# Side-chain requirements of a minibinder against an XRE-family helix-turn-helix domain

The target is the XRE-family helix-turn-helix domain of a DNA-binding transcriptional regulator from Staphylococcaceae, and may be only part of the full protein.

Target sequence: MESFSNSKLKSNLSIILYHFRIEYNLTRKAMASILSISLNALTSIENGKSTPTLETLYKYALNFDTTISKIIERAENYE

The binder is a helical miniprotein of 66 residues.

Starting design: MAELFARLRSIIQELVELIDEMDRSSGVSEELRRGLRSAESAAIRAFRATVREMKRRGLSPSEASQ

Here is the predicted structure of the unmutated complex.
């Protein structure tokens, strides 16, 4: 039911968001604080264990001057 | 711009660690807690503005860090 789409999107998002943090040279603690989410939540997202909520994606977009659309596009186009 | 970005990043990381240490301690005054969290919020707002300025100038995070 959801295995092909959610699994691929979750995996690609974890990779894209990990890379995003590394590009800014931020620790997970600092990124979690900037996004106003828990360290556990961020760790779970970056390890591919959970799918970020729309609210969480909005926080990435707000704090890094991008859009949810661009984040999702990068995830969808990632191999 | 690179120095400003790197300094703001460092300030946020220091504040995050200080707040983490404070949260593990008992007996810290509410005034001190509010003060440190307010400083963190202000630093994050400045960081957000710096990111917007970098993008307006067409700079990537790696270029700004150099």
């Amino acid at each position: 039911m959801e295995s092909f789409s959610n699994s691929k999107l979750k995996s690609n998002l974890s990779i894209i968001l990990y890379h995003f943090r590394i590009e800014y040279n931020l620790t997970r603690k600092a990124m979690a604080s900037i996004l106003s989410i828990s360290l556990n939540a961020l760790t779970s997202i970056e390890n591919g264990k959970s799918t970020p909520t729309l609210e969480t994606l909005y926080k990435y977009a707000l704090n890094f001057d991008t859009t949810i659309s661009k984040i999702i596009e990068r995830a969808e186009n990632y191999e | 711009m690179a120095e400003l970005f790197a300094r703001l990043r460092s300030i946020i990381q220091e504040l995050v660690e200080l707040i983490d240490e404070m949260d593990r301690s008992s007996g810290v005054s509410e005034e001190l807690r509010r003060g440190l969290r307010s400083a963190e919020s202000a630093a994050i707002r400045a960081f957000r503005a710096t990111v917007r300025e970098m993008k307006r100038r067409g700079l990537s995070p790696s270029e700004a860090s150099q």

The site comprises two stretches of the target, one within Glu23 to Ile34 and the other from Leu62 to Thr66, each part helix and part loop. All structures and binding outcomes described here are computed predictions rather than measurements. Each mutant is built on the running best, initially the starting design, and compared with it.

## The binder's first helix

The first mutant has asparagine in place of Val16, an edit that is predicted to hurt binding. Valine lies against target Lys29, and asparagine keeps that contact while adding a hydrogen bond to target Ser33. The long hydrocarbon stem of lysine may suit a nonpolar neighbour, and the new bond may not repay the cost of taking an amide out of water.

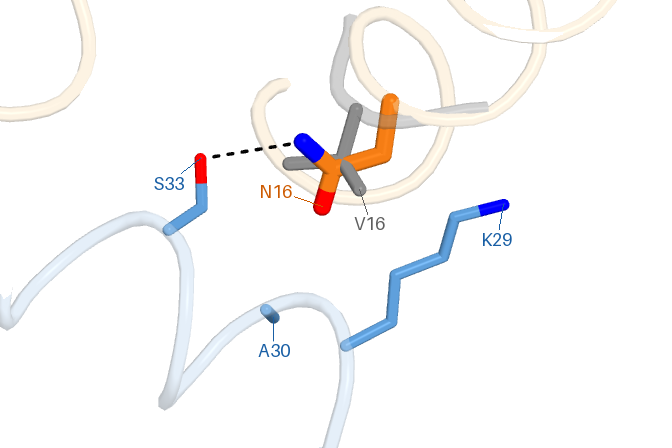
Asparagine in place of Val16 near target Lys29, Ala30 and Ser33, with the old side chain gray, the new one orange and target residues blue. The close-ups each come from a single predicted structure, whose polar contacts are dashed; the text counts only contacts that most of the models share.

With alanine in place of Glu3, the modelled interaction with the target is preserved. Neither side chain makes lasting contact with the target, which probably explains the indifference. The starting design remains the running best.

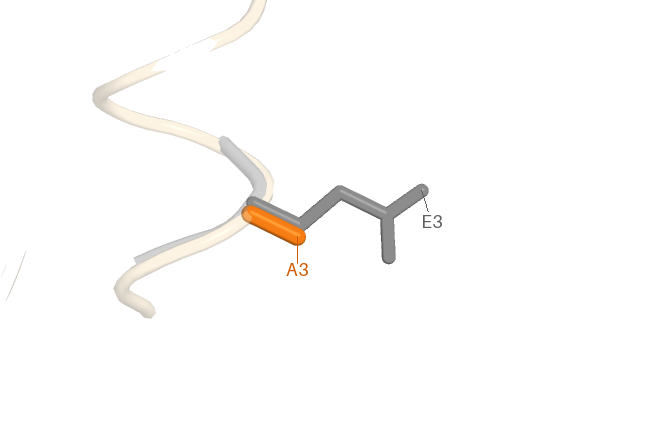
Alanine in place of Glu3, with no target residue near enough to be drawn.

## The second and third helices

If serine is introduced in place of Gly35 together with isoleucine in place of Pro61, predicted binding improves. Position 35, in helix 2, stays clear of the target. In helix 3, proline touches target Glu23 and Tyr24, whereas isoleucine rests on Tyr24 alone, and binder Ser65 gains a hydrogen bond to the Glu23 backbone. Either edit could favor helical structure, and this mutant cannot apportion the credit. Both are carried forward in the new running best.

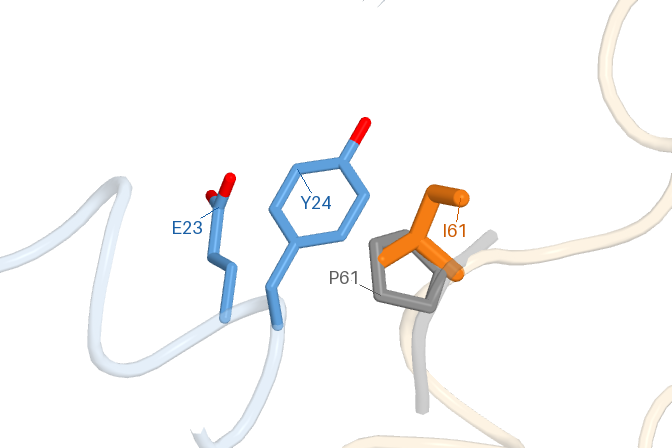
Isoleucine in place of Pro61, beside target Glu23 and Tyr24.

Bearing lysine in place of Glu40, the binder is expected to bind with about the same strength. Both residues reach from helix 2 to hydrogen-bond with target Ser33. A hydroxyl can donate or accept such a bond, which may be why the charge reversal is tolerated. The edit is not retained.

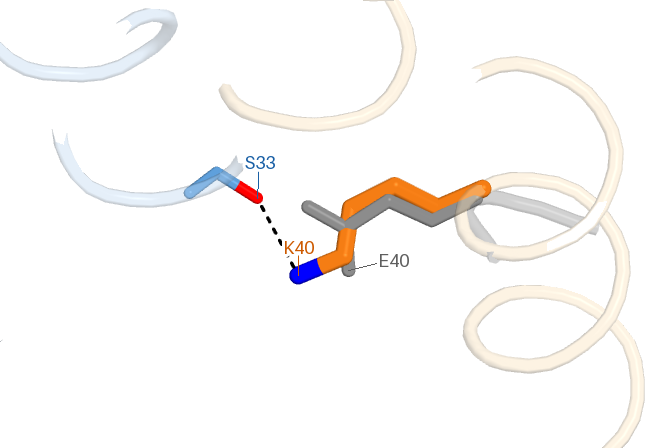
Lysine in place of Glu40, beside target Ser33.

In the mutant with leucine in place of Met54 and arginine in place of Lys55, predicted recognition of the target is poorer. Position 54 has no stable target contact in either form. Lys55, in helix 2, hydrogen-bonds to the backbone of target Phe64 and Asp65; arginine stays against Asp65 but loses the Phe64 bond, and binder Val51 parts from target Tyr24. The broader arginine head may fit less well, although the leucine could also be responsible.

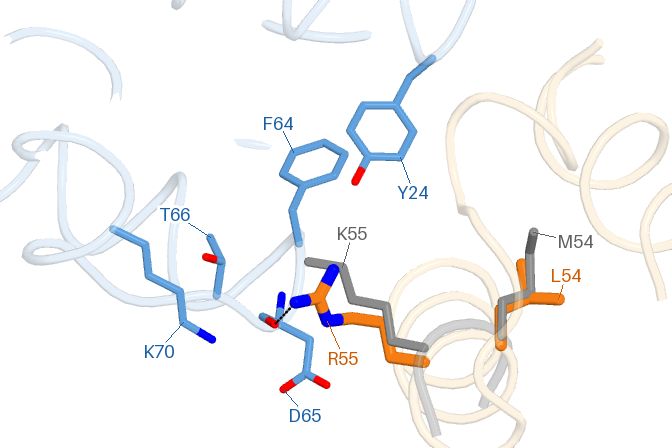
Arginine in place of Lys55 and leucine in place of Met54, with target Tyr24, Phe64, Asp65, Thr66 and Lys70.

## Polar contacts at target Lys29, Ser33 and Asn63

Asparagine in place of Val16, now made on the updated running best, again appears to hurt predicted binding. It keeps the contact with target Lys29 and hydrogen-bonds to Ser33 and the Ala30 backbone, while binder Arg24 no longer sits close to the like-charged Lys29. These changes look favorable, so the contacts do not explain the result. Additional hydrogen bonds do not guarantee a better design.

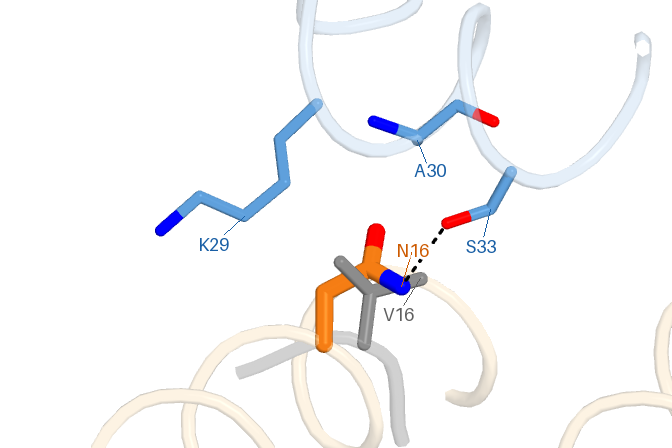
Asparagine in place of Val16, with target Lys29, Ala30 and Ser33.

With tyrosine in place of Arg48, the computed interaction is greatly weakened. Arginine extends from helix 2 to lie along target Asn63 and hydrogen-bond with it. Tyrosine loses the bond and leans on both Asn63 and Asp65. A rigid, bulky ring may be hard to accommodate against this polar surface, where a flexible arginine can adapt.

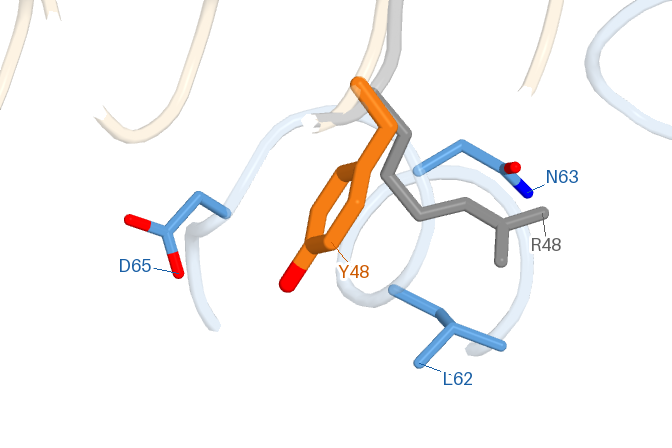
Tyrosine in place of Arg48, near target Leu62, Asn63 and Asp65.

Introducing alanine in place of Glu17 impairs predicted binding. The glutamate, in helix 1, forms a salt bridge with target Lys29, and alanine is too short to reach the target. Binder Asp20 pairs with the same lysine but apparently cannot make up for the loss.

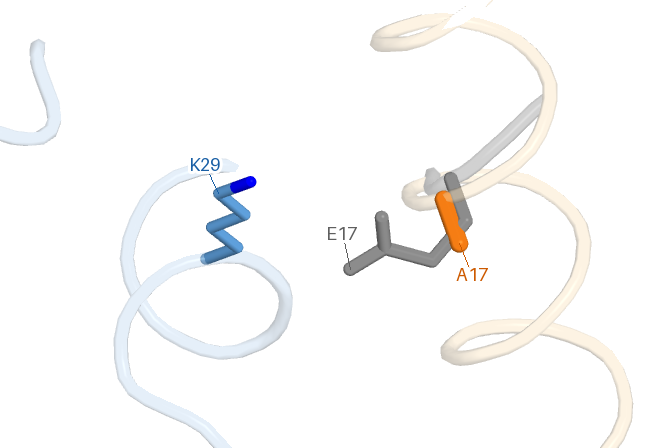
Alanine in place of Glu17, with target Lys29.

Carrying leucine in place of Glu40, the binder has essentially unchanged predicted affinity. Leucine cannot hydrogen-bond to target Ser33 and only grazes it, and binder Arg24 again loses its proximity to target Lys29. Since acidic, basic and nonpolar residues all serve at position 40, the Ser33 bond seems to contribute little. The running best keeps its glutamate.

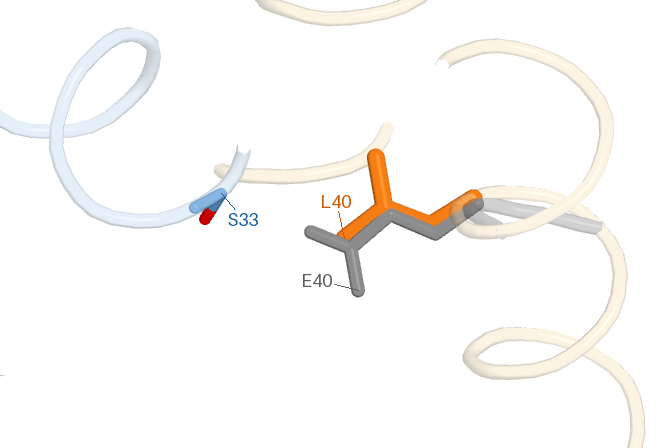
Leucine in place of Glu40, beside target Ser33.

## Around target Leu26 and Ile34

With phenylalanine in place of Gln13 and leucine in place of Phe47, modelled recognition is much poorer. Gln13, in helix 1, hydrogen-bonds to the backbone of target Thr27 and touches Ala30; phenylalanine covers Leu26, Thr27 and Ala30 but cannot form that bond. Phe47, in helix 2, sits against target Ile34 and Phe64, whereas leucine merely brushes Ile34. Binder Ser65 also loses its bond to target Glu23. Either edit could account for the decline.

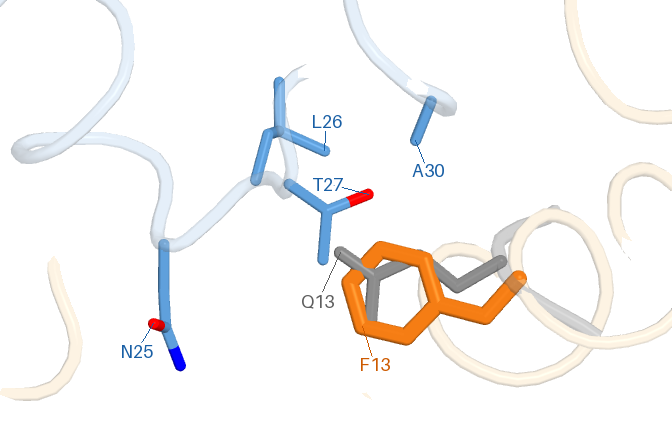
Phenylalanine in place of Gln13, near target Asn25, Leu26, Thr27 and Ala30.

The pairing of tryptophan in place of Phe47 with asparagine in place of Ser65 is predicted to harm binding. Tryptophan retains the contacts with target Ile34 and Phe64 and extends to Tyr24 and Leu26. Asparagine keeps the bond to the target's Glu23 backbone and also touches Asn25. Broader contact thus accompanies a worse result. Crowding by the larger ring is plausible, but its effect cannot be separated from that of the asparagine.

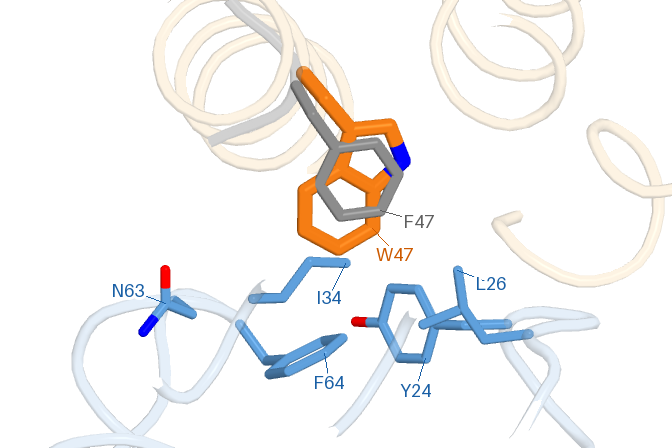
Tryptophan in place of Phe47, among target Tyr24, Leu26, Ile34, Asn63 and Phe64.

In the mutant with valine alone in place of Phe47, the predicted interaction is severely weakened. Valine reaches neither Ile34 nor Phe64 of the target, and the easing of the like-charge encounter between binder Arg24 and target Lys29 is no compensation. This edit isolates position 47 and suggests that hydrophobicity is insufficient without the size to fill the patch.

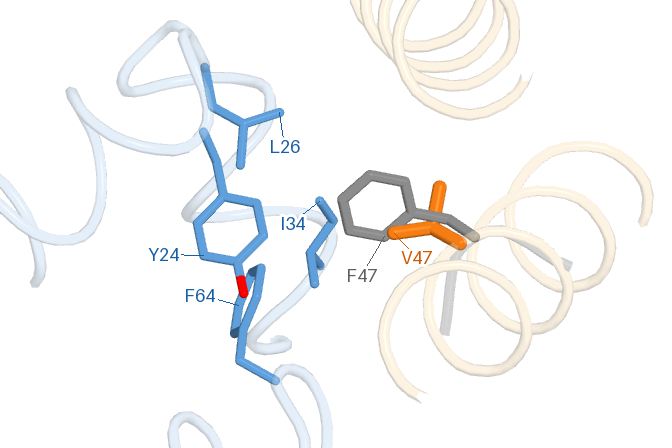
Valine in place of Phe47, with target Tyr24, Leu26, Ile34 and Phe64.

If aspartate is introduced in place of Gln13, the prediction is impaired binding. The hydrogen bond to the backbone of target Thr27 disappears, leaving only glancing contact with Thr27 and Ala30. Aspartate is shorter than glutamine and lacks its amide donor. The phenylalanine tried earlier also loses this bond, consistent with a need for a long polar side chain.

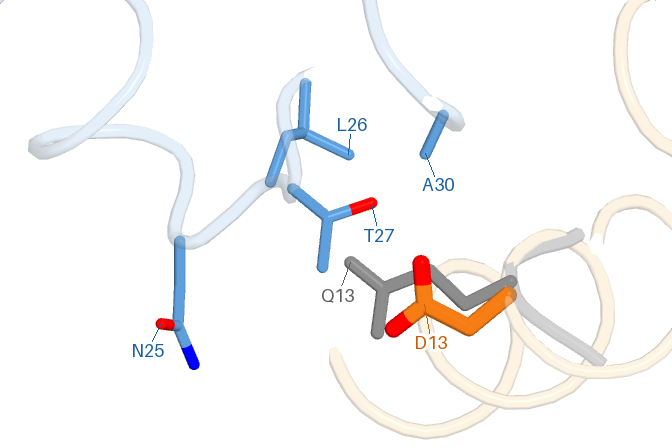
Aspartate in place of Gln13, near target Asn25, Leu26, Thr27 and Ala30.

Bearing leucine in place of Arg9, the binder is predicted to hold the target about as strongly as before. Arginine hydrogen-bonds to the backbone of target Tyr24 and lies across Asn25 and Leu26, while leucine touches only Tyr24. Contacts change all along helix 1: Phe5 leaves target Tyr24, Val16 and Glu17 leave Lys29, Gln13 meets Leu26, and Glu17 now touches Ala30 and hydrogen-bonds to Thr27. The gains may offset the losses, salt bridge included. The edit is not carried forward.

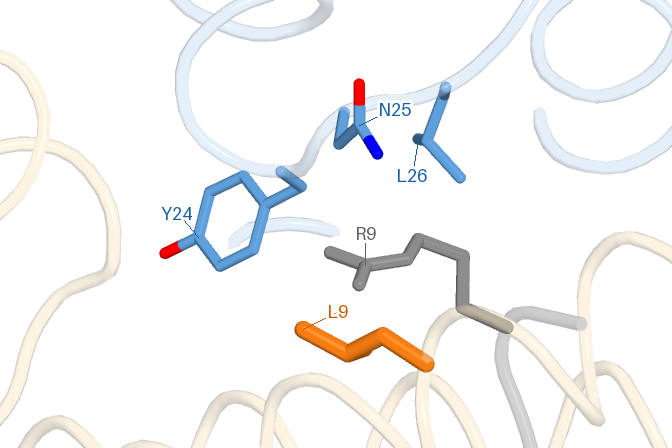
Leucine in place of Arg9, beside target Tyr24, Asn25 and Leu26.

## The flanks of the site

With valine in place of Arg48, predicted recognition is better. Valine gives up the hydrogen bond to target Asn63 yet stays in contact with it. Binder Phe47 now reaches target Leu26, and binder Arg24 is no longer near target Lys29. Given the result with tyrosine, size and shape seem to matter more here than the bond, and a compact residue may let helix 2 settle against the hydrophobic patch. This mutant becomes the running best.

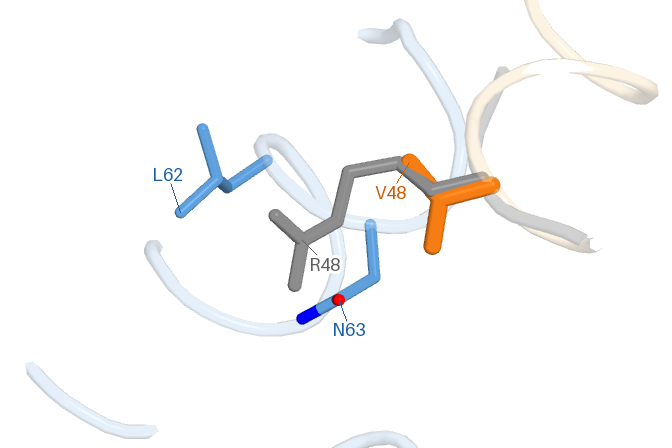
Valine in place of Arg48, beside target Leu62 and Asn63.

Glycine in place of Ser65 seems, in the prediction, to hurt binding. Serine ties helix 3 to the backbone of target Glu23 through a hydrogen bond, whereas glycine makes no persistent contact. Both the missing bond and glycine's greater flexibility may loosen this end of the binder.

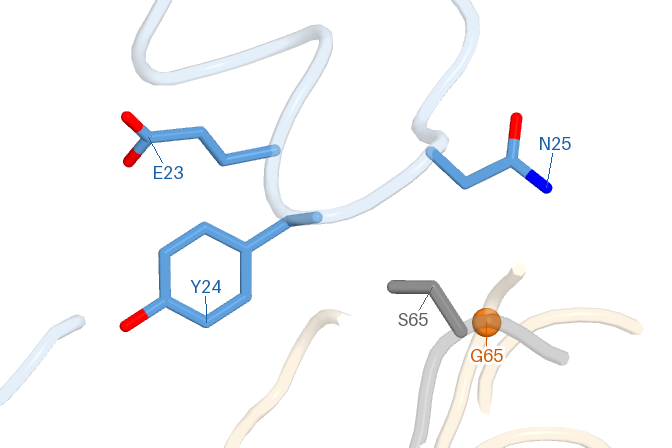
Glycine in place of Ser65, near target Glu23, Tyr24 and Asn25.

With asparagine in place of Val16 and arginine in place of Lys55, the computed interaction is drastically weakened. In the running best, Val16 meets target Lys29 and Lys55 bonds to the backbone of target Phe64 and Asp65. The mutant cannot be placed reliably on the target, so its contacts are unknown. Asn16 is already unfavorable alone, and the arginine may compound the damage.

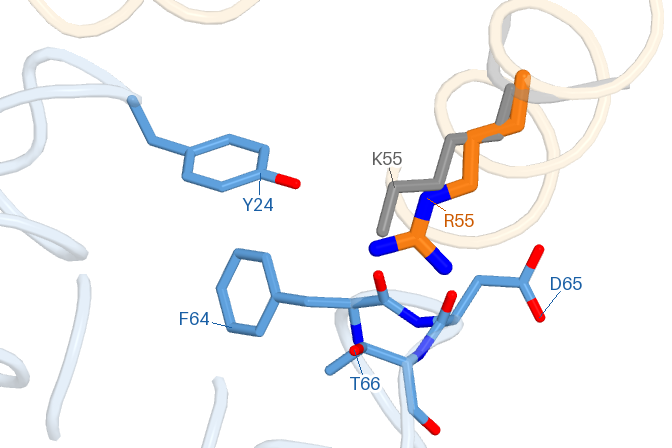
Arginine in place of Lys55, with the mutant laid onto the earlier design's pose near target Tyr24, Phe64, Asp65 and Thr66.

Restoring proline in place of Ile61 impairs predicted binding. Proline touches target Glu23 as well as Tyr24, but binder Ser65 loses its bond to the Glu23 backbone. Because Ser35 remains, this reversal isolates a benefit of isoleucine, which may both suit the tyrosine ring and position helix 3 for the serine's bond.

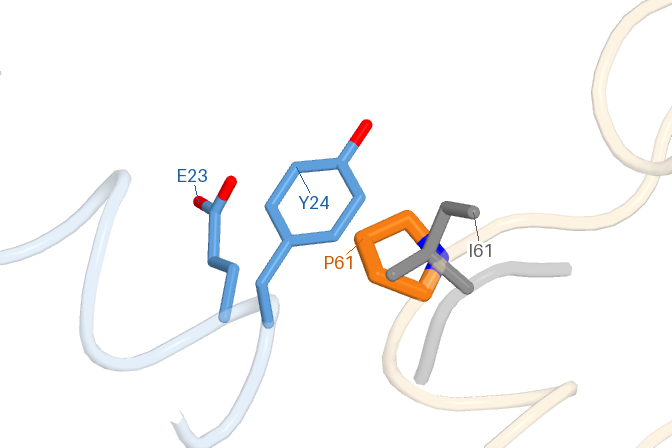
Proline in place of Ile61, beside target Glu23 and Tyr24.

Bearing glutamate in place of Asp20 and arginine in place of Lys55, the binder is expected to bind less strongly. Glutamate keeps the salt bridge to target Lys29 and also lies against it. Arginine keeps the backbone bonds to target Phe64 and Asp65, leans on Asp65 and adds a hydrogen bond to Tyr24. Binder Phe47, however, loses target Leu26, hinting that the longer side chains disturb the hydrophobic fit. Neither edit can be blamed individually.

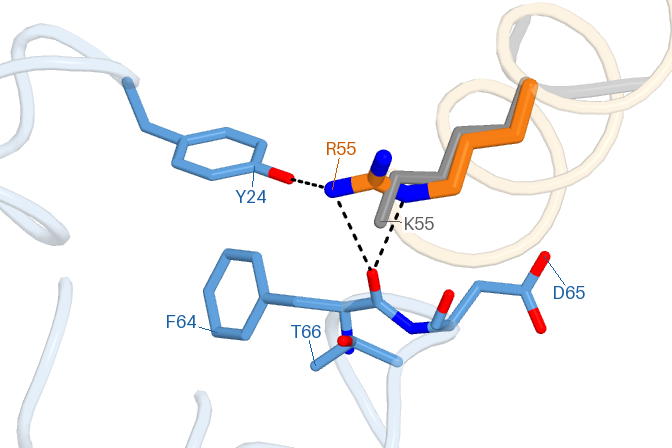
Arginine in place of Lys55, near target Tyr24, Phe64, Asp65 and Thr66.

## The interface as a whole

The best design overall carries serine in place of Gly35, valine in place of Arg48 and isoleucine in place of Pro61. It is predicted to bind better than the starting design, and its interface is modelled with confidence.

Final design: MAELFARLRSIIQELVELIDEMDRSSGVSEELRRSLRSAESAAIRAFVATVREMKRRGLSISEASQ

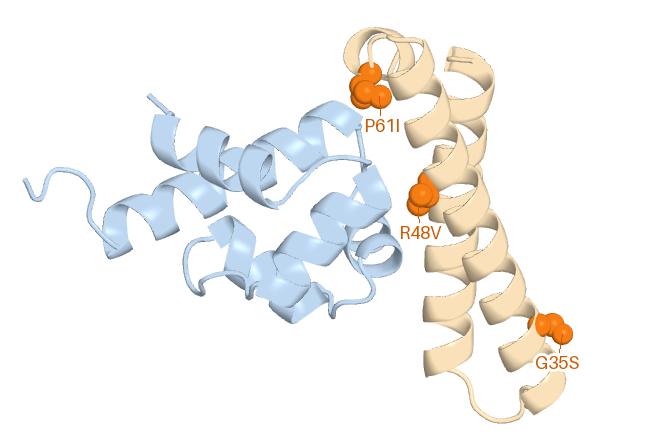
The whole final complex, with the target pale blue, the binder pale orange and the side chains that differ from the start as orange spheres.

The predictions favor an interface centred on binder Phe47, filling the hydrophobic patch around target Leu26 and Ile34, with binder Val51 against target Tyr24 and Phe64. Position 48 does best with compact valine against target Asn63. Helix 1 favors a long polar Gln13 at target Thr27, and nonpolar Val16 and acidic Glu17 at target Lys29, where binder Asp20 also pairs. Helix 3 favors hydrophobic Ile61 on target Tyr24 and a hydrogen bond from Ser65 to the target's Glu23 backbone. Binder positions 3, 9 and 40 tolerate the replacements tried.

The predictions argue against a small residue at binder position 47, tyrosine at 48, asparagine at 16, aspartate at 13, alanine at 17, proline at 61 and glycine at 65. Lysine is the safer choice at 55, facing the backbone of target Phe64 and Asp65, since every mutant with arginine there fares worse, although arginine is never tested alone. Overall, they favor side chains sized to fit this surface over those that simply add contacts.